Client: What is the starting design, and how does it sit on the target?

Consultant: It is a nanobody against an HPt domain-containing protein from Alteromonadaceae. The structures and the effects on binding are all computed, not measured.

Client: Here are the sequences, each numbered sequentially rather than by an antibody scheme.

Target: MVLDKQEALDRLGGNIDLLKMLVTKFVGDYQAIPQDINQFLAAGNTEEALRYVHSIKGAAANLGMHDLMQSAKVCEDNIRANNSLTDSEISELDNAYQAVVSASQQL

Binder: QVQLVESGGGLVQAGDSLRLSCAASGRTDITIFLGWFRQAPGKERERVASIWLETGNTDYADSVKGRFTISRDNAKRTLYLQMNTLKPEDTAVYYCAAIEDSYAVYWGQGTQVTVSS

Co-folded model of the target and the binder:
Amino acid sequence: MVLDKQEALDRLGGNIDLLKMLVTKFVGDYQAIPQDINQFLAAGNTEEALRYVHSIKGAAANLGMHDLMQSAKVCEDNIRANNSLTDSEISELDNAYQAVVSASQQL
Amino acid sequence: QVQLVESGGGLVQAGDSLRLSCAASGRTDITIFLGWFRQAPGKERERVASIWLETGNTDYADSVKGRFTISRDNAKRTLYLQMNTLKPEDTAVYYCAAIEDSYAVYWGQGTQVTVSS
Repeated sequence: MVLDKQEALDRLGGNIDLLKMLVTKFVGDYQAIPQDINQFLAAGNTEEALRYVHSIKGAAANLGMHDLMQSAKVCEDNIRANNSLTDSEISELDNAYQAVVSASQQL
Repeated sequence: QVQLVESGGGLVQAGDSLRLSCAASGRTDITIFLGWFRQAPGKERERVASIWLETGNTDYADSVKGRFTISRDNAKRTLYLQMNTLKPEDTAVYYCAAIEDSYAVYWGQGTQVTVSS
């Protein structure tokens, strides 16, 4: 699922205003995924790229964003294995994020 | 992990004041949001007052604006809610919430506030 509203609400005590507030903050915090990842990798900062995708994975899990969580997990695994990501892997992560942005507008 | 314990609830009369406390223990260095929520019988839990720690921005429910004040004491790792001019409709269980930078949410056990007319 792109955004499991009921799962996220259950973790937030059923509070829809809190869910909207957190999703808005998350969307703002991660609006530049390709730029941020490419900046880390170009600088040789593999550990920062790993922390970045790990943070996306954790936040997505807590906010019911399962598709994005899975895309971030793939990126996390590939950075660990290859010390980098392909343009395709970065695009798939950003596409999953953009789907969350679209879903968040109907909260 | 963080643990939250509320205190300061009780039975008061309309017009009275109370101050609620929420003591935090455990890991608090990654907290990005602190808030007070309340739940009256048969109603959903609602946000009463909150603060984003990064900016210091506060927000209040319209029903409590001008009467309630959220504050914190970082040295004591304690969040406060000063509740002035209490009304019977403020009767609820009040919960403290903390949100970490991972968006994990932690709740206290709650403290009962009862305002008699």

Consultant: The binder covers a largely helical surface. In its CDR3, Y103 lies against target L22, F26, A59 and L63, I99 meets L18 and L22, and V105 meets L12. Binder F33, R47 and W52 gather around target M21, while framework residues F37, R45 and W107 reach the stretch from target L12 to L18.

Client: The first trial is S102D+Y103F, in CDR3. Is it predicted to weaken the interaction?

Consultant: No, the modelled interaction tightens, and this becomes the parent. F103 gives up the tyrosine's hydrogen bonds to target D29 and the F26 backbone, but keeps its hydrophobic contacts and adds K25. D102 retains a backbone hydrogen bond to target N62, and binder W107 gains one to the R11 backbone. The hydroxyl seems dispensable, though neither edit can be credited separately.

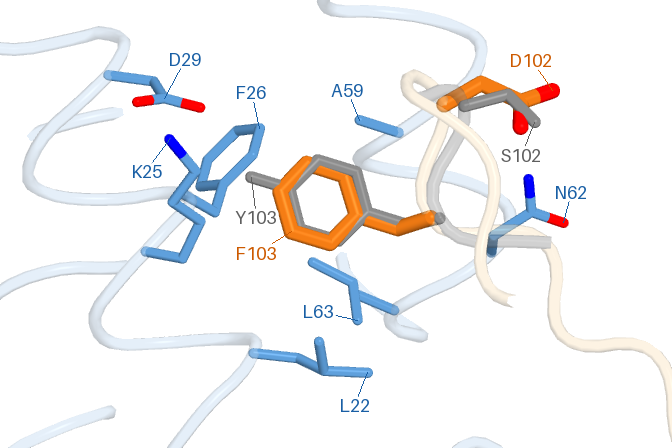
S102D+Y103F near target L22, F26 and N62, with old side chains gray, new ones orange and target residues blue. Dashes in these pictures mark polar contacts in a single prediction; the text goes by what most predictions agree on, which may be fewer bonds.

Client: Is I99V, also in CDR3, expected to enhance or reduce affinity?

Consultant: It is expected to enhance it, so V99 is carried forward. The shorter side chain keeps target L22 and lets go of L18, and W107 loses its new hydrogen bond. Those losses don't explain the gain; valine may simply fit a tight space more easily.

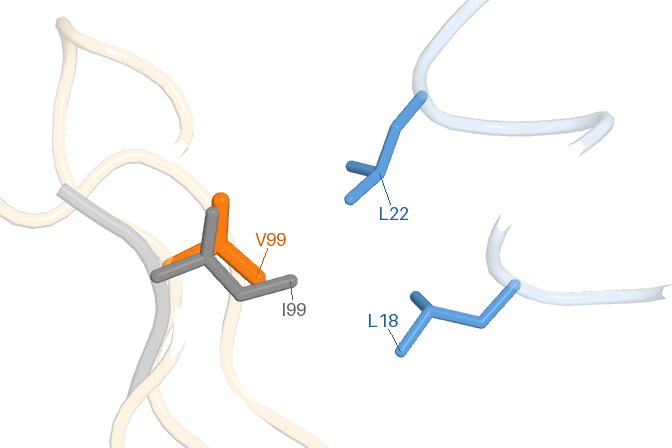
I99V beside target L18 and L22.

Client: Is F103E+V105W worse at binding than the parent?

Consultant: Yes, it is predicted to be far worse, with no reliable placement on the target. In the parent, F103 occupies a hydrophobic patch and V105 rests on target L12. Burying a carboxylate in that patch could be costly, and tryptophan could crowd L12, but their effects can't be separated.

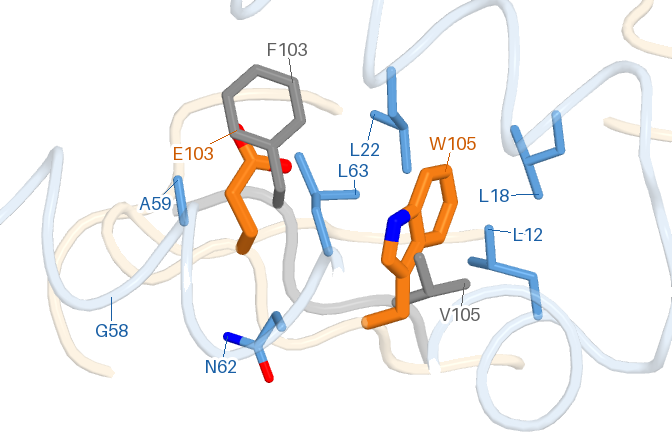
F103E+V105W with target L12, L22, A59 and L63.

Client: Does D102Y weaken the interaction?

Consultant: Yes, the predicted interaction is much weaker. The backbone hydrogen bond to target N62 survives, and the ring even reaches target H54 and S55. Added contact is no guarantee of improvement: this spot may prefer a small polar side chain, though the contacts don't show why.

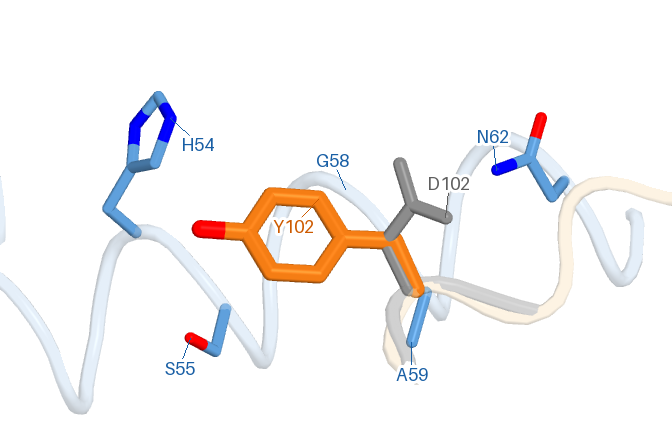
D102Y near target H54, S55 and N62.

Client: What is expected of F33R+E54K+D102N+F103I, which spans all the CDRs?

Consultant: A large drop in predicted affinity, and the binding geometry becomes uncertain. In the parent, F33 covers target L18 and M21, and E54 forms a salt bridge with target K25. The variant puts a charge in place of that ring, reverses the charge facing K25, neutralizes D102 and removes the F103 ring. Any of these could contribute.

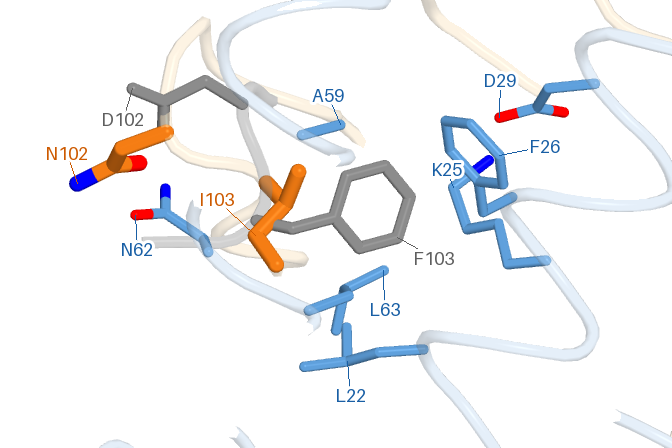
The D102N and F103I edits with target L22, F26, N62 and L63.

Client: Is T31I, in CDR1, a worse binder than the parent?

Consultant: No, they are comparable in the prediction, and the parent stays. Neither side chain makes lasting contact with the target, so the added hydrophobicity has no obvious partner. Elsewhere, binder V105 picks up target L18 and W107 hydrogen-bonds to the L12 backbone, without evident benefit.

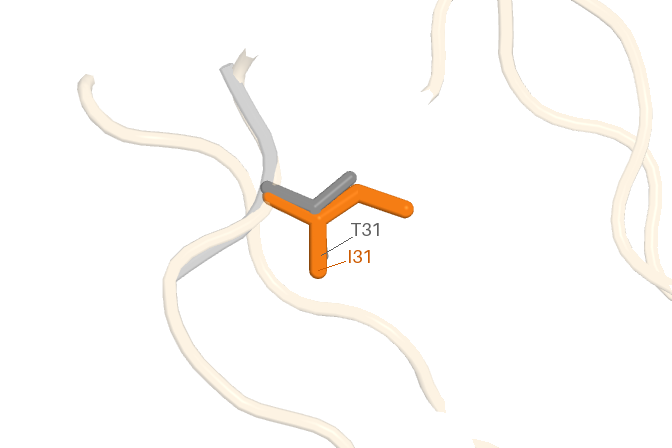
T31I, with no target residue close enough to draw.

Client: Does L34M, in the same loop, weaken the interaction?

Consultant: No, the computed interaction is essentially unaffected, and the edit is not kept. Both hydrophobic side chains stay clear of the target. The salt bridge from binder E54 to target K25 disappears, which suggests it contributes little.

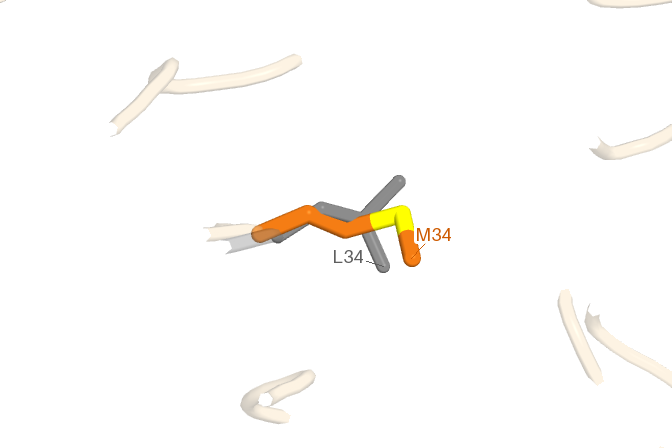
L34M, with no target residue near enough to show.

Client: Is L53A+E100V+A104W+V105A, in CDR2 and CDR3, expected to enhance or reduce affinity?

Consultant: It is expected to enhance it, and all four edits enter the parent. A104 only grazed target N62, whereas W104 lies against both R11 and N62. A105 eases away from L12, brushing it and R11. D102 gains a further hydrogen bond to N62, and the E54 salt bridge goes. Positions 53 and 100 have no consistent target contact before or after. The broad indole is a plausible contributor, but it is not isolated here.

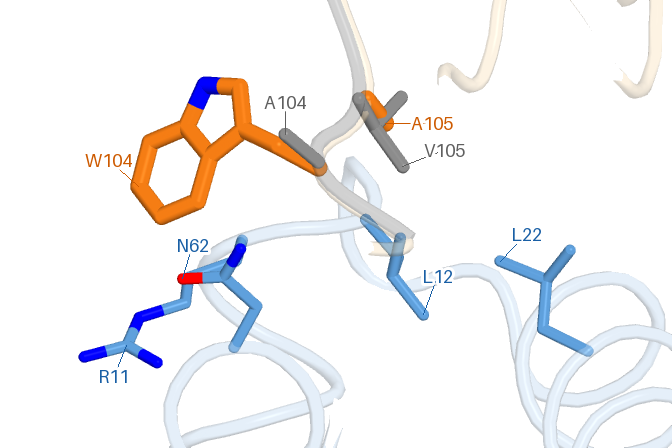
The A104W and V105A edits near target R11, L12 and N62.

Client: Is W52T+E54D+D102S+F103M worse than this parent?

Consultant: Yes, far worse by prediction. In CDR2, W52 spanned target M21, L22 and K25; threonine holds none of them, and D54, like E54, only skims K25. S102 keeps just the backbone bond to N62, and M103 retains the hydrophobic patch but misses K25. Binder I32 now meets K25, while R47 loses a salt bridge with target D17. The missing rings are likely causes, though the edits are entangled.

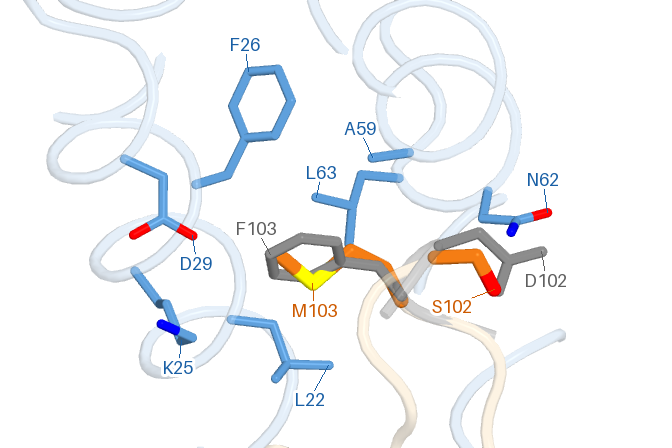
The D102S and F103M edits with target L22, K25, F26 and N62.

Client: Does F103L alone weaken the interaction?

Consultant: Yes, it greatly weakens the modelled interaction. Leucine still touches target F26, A59 and L63 but no longer reaches L22 or K25. Hydrophobicity is apparently not enough: the long, flat ring seems needed to span the patch.

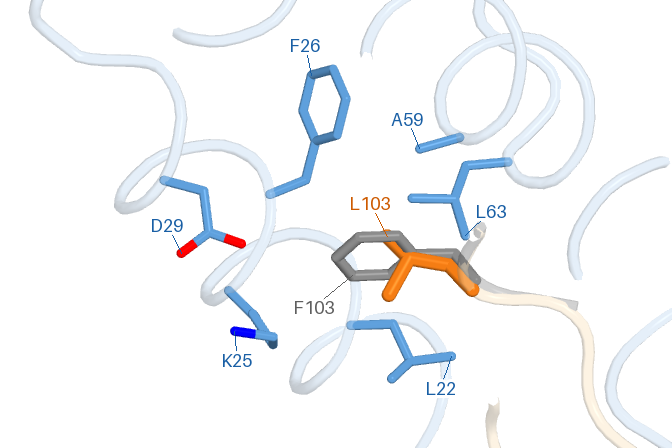
F103L among target L22, K25, F26, A59 and L63.

Client: Is W52A expected to enhance or reduce affinity?

Consultant: To reduce it sharply. Alanine loses the indole's hold on target M21, L22 and K25, and binder W107 slips off G13. Binder I32 again meets K25 without making up the loss. As a single edit, this points to W52 as an anchor, probably because it covers methionine, leucine and the lysine's aliphatic stem together.

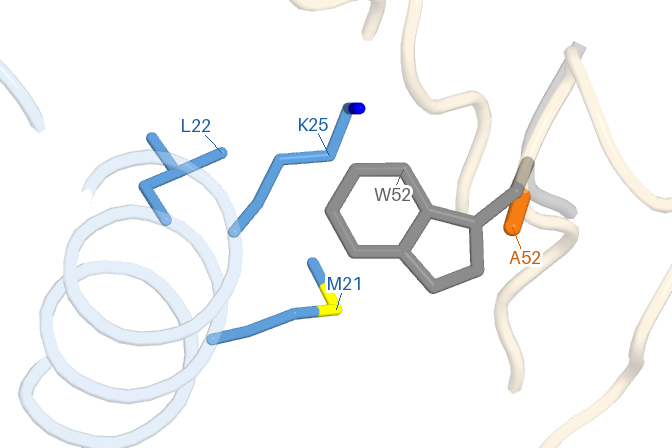
W52A opposite target M21, L22 and K25.

Client: Is S50M, also in CDR2, worse than the parent?

Consultant: Yes, it is predicted to be worse. Serine hardly reaches target M21, while methionine presses against it, and D102 loses its extra hydrogen bond to N62. With binder F33, R47 and W52 already around M21, more bulk may disturb the fit.

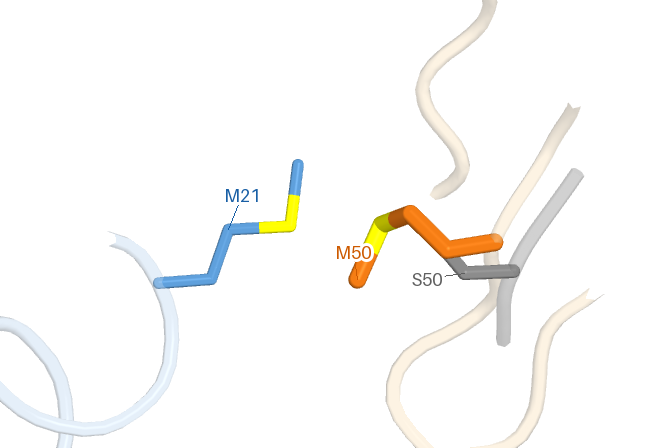
S50M next to target M21.

Client: Does F33K+S50A+V99F+F103Y weaken the interaction?

Consultant: Yes, severely in the prediction, which finds no dependable binding arrangement. Lysine replaces the ring on target L18 and M21, and phenylalanine may overfill V99's place against L22. S50A removes a hydroxyl near M21. Y103 was accommodated in the starting design, so it is a less obvious cause, but nothing here singles one out.

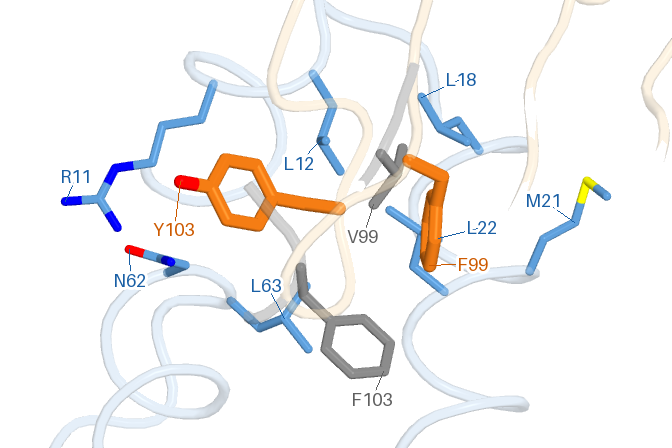
The V99F and F103Y edits, laid onto the parent's pose, with target L18, M21, L22 and L63.

Client: Is V99P expected to enhance or reduce affinity?

Consultant: A large reduction is expected, and the binder's position is left unresolved. Proline is close in size to the valine that contacts target L22, but it restricts the backbone and lacks an amide hydrogen. It may therefore distort the base of CDR3.

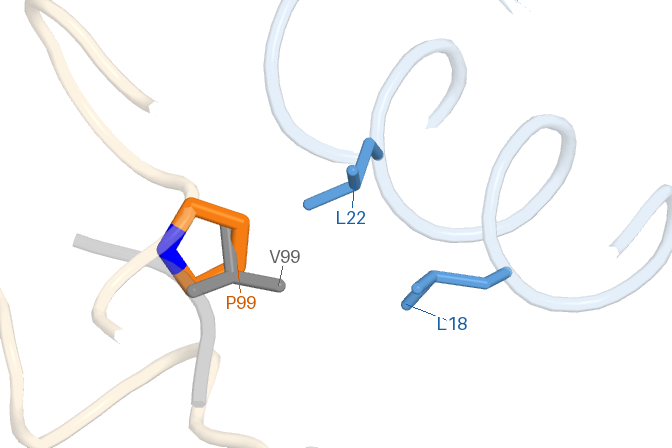
V99P near target L18 and L22.

Client: Is W104Y+A105D worse than the parent?

Consultant: Yes, the predicted binding is worse. Y104 still meets target R11 and N62, and D105 sits closer to R11 and L12 than alanine did, without forming a salt bridge. D102's extra bond to N62 and W107's contact with G13 are lost. The smaller ring, or a charge beside leucine, could be responsible.

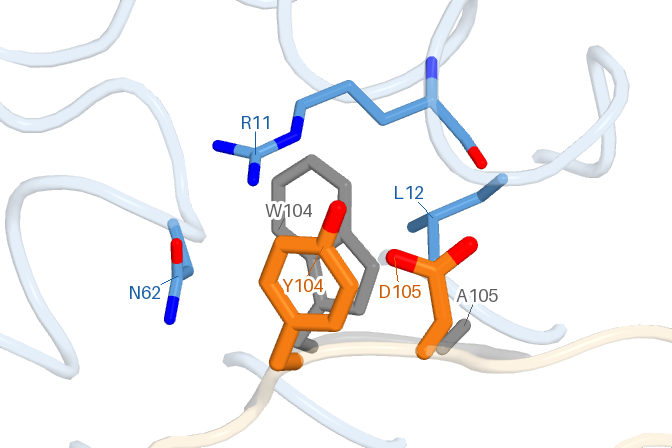
W104Y+A105D with target R11, L12 and N62.

Client: Does W52V+F103I weaken the interaction?

Consultant: Yes, the computed interaction is far weaker, with no trustworthy docking. Branched aliphatic side chains replace the rings that covered target M21 through F26 and reached A59 and L63. That fits the separate results for W52A and F103L, although the share of each edit is unknown.

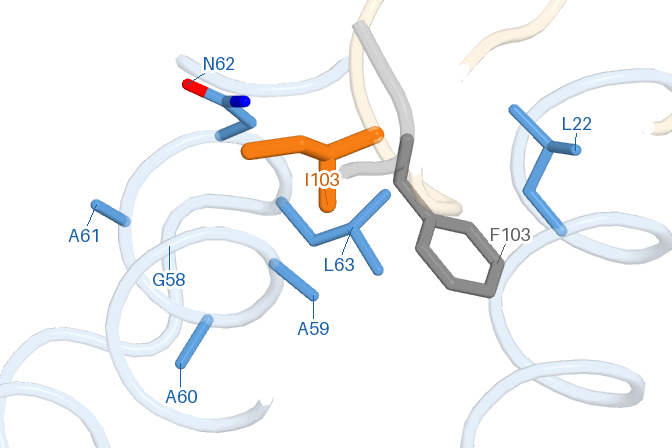
The F103I edit, laid onto the parent's pose, with target L22, A59, N62 and L63.

Client: Which design comes out best overall?

Consultant: The one carrying L53A+I99V+E100V+S102D+Y103F+A104W+V105A. It is predicted to bind far better than the start, with a confidently modelled interface.

Final binder: QVQLVESGGGLVQAGDSLRLSCAASGRTDITIFLGWFRQAPGKERERVASIWAETGNTDYADSVKGRFTISRDNAKRTLYLQMNTLKPEDTAVYYCAAVVDDFWAYWGQGTQVTVSS

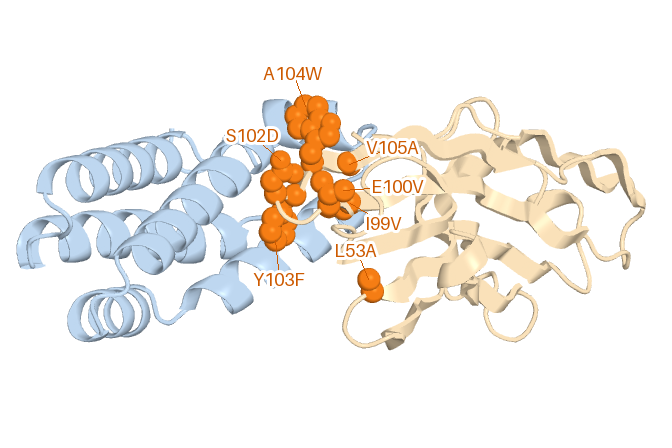
The final complex, with the target pale blue, the binder pale orange and side chains that differ from the start as orange spheres.

Client: So what does this target want from a binder?

Consultant: The predictions favor aromatic cover for its hydrophobic surface. The clearest anchors are binder W52, over target M21, L22 and K25, and F103, across L22, K25, F26, A59 and L63. Between them, valine at 99 suits L22 better than isoleucine. At the edge, they favor aspartate at 102 hydrogen-bonding to N62, and tryptophan at 104 against R11 and N62 with alanine at 105, though these gains came in combinations.

The best design also keeps F33 on target L18 and M21, and the framework contacts: F37 and R45 at N15, R47 at D17 and M21, and W107 at L12, G13 and L18. None of these was tested alone.

The predictions argue against shrinking either anchor, and against methionine at 50, proline at 99 or tyrosine at 102. Charges at 33, 103 or 105 appear only in poorer combinations, so they warrant caution. The swaps at 31 and 34, away from the target, offer no predicted gain.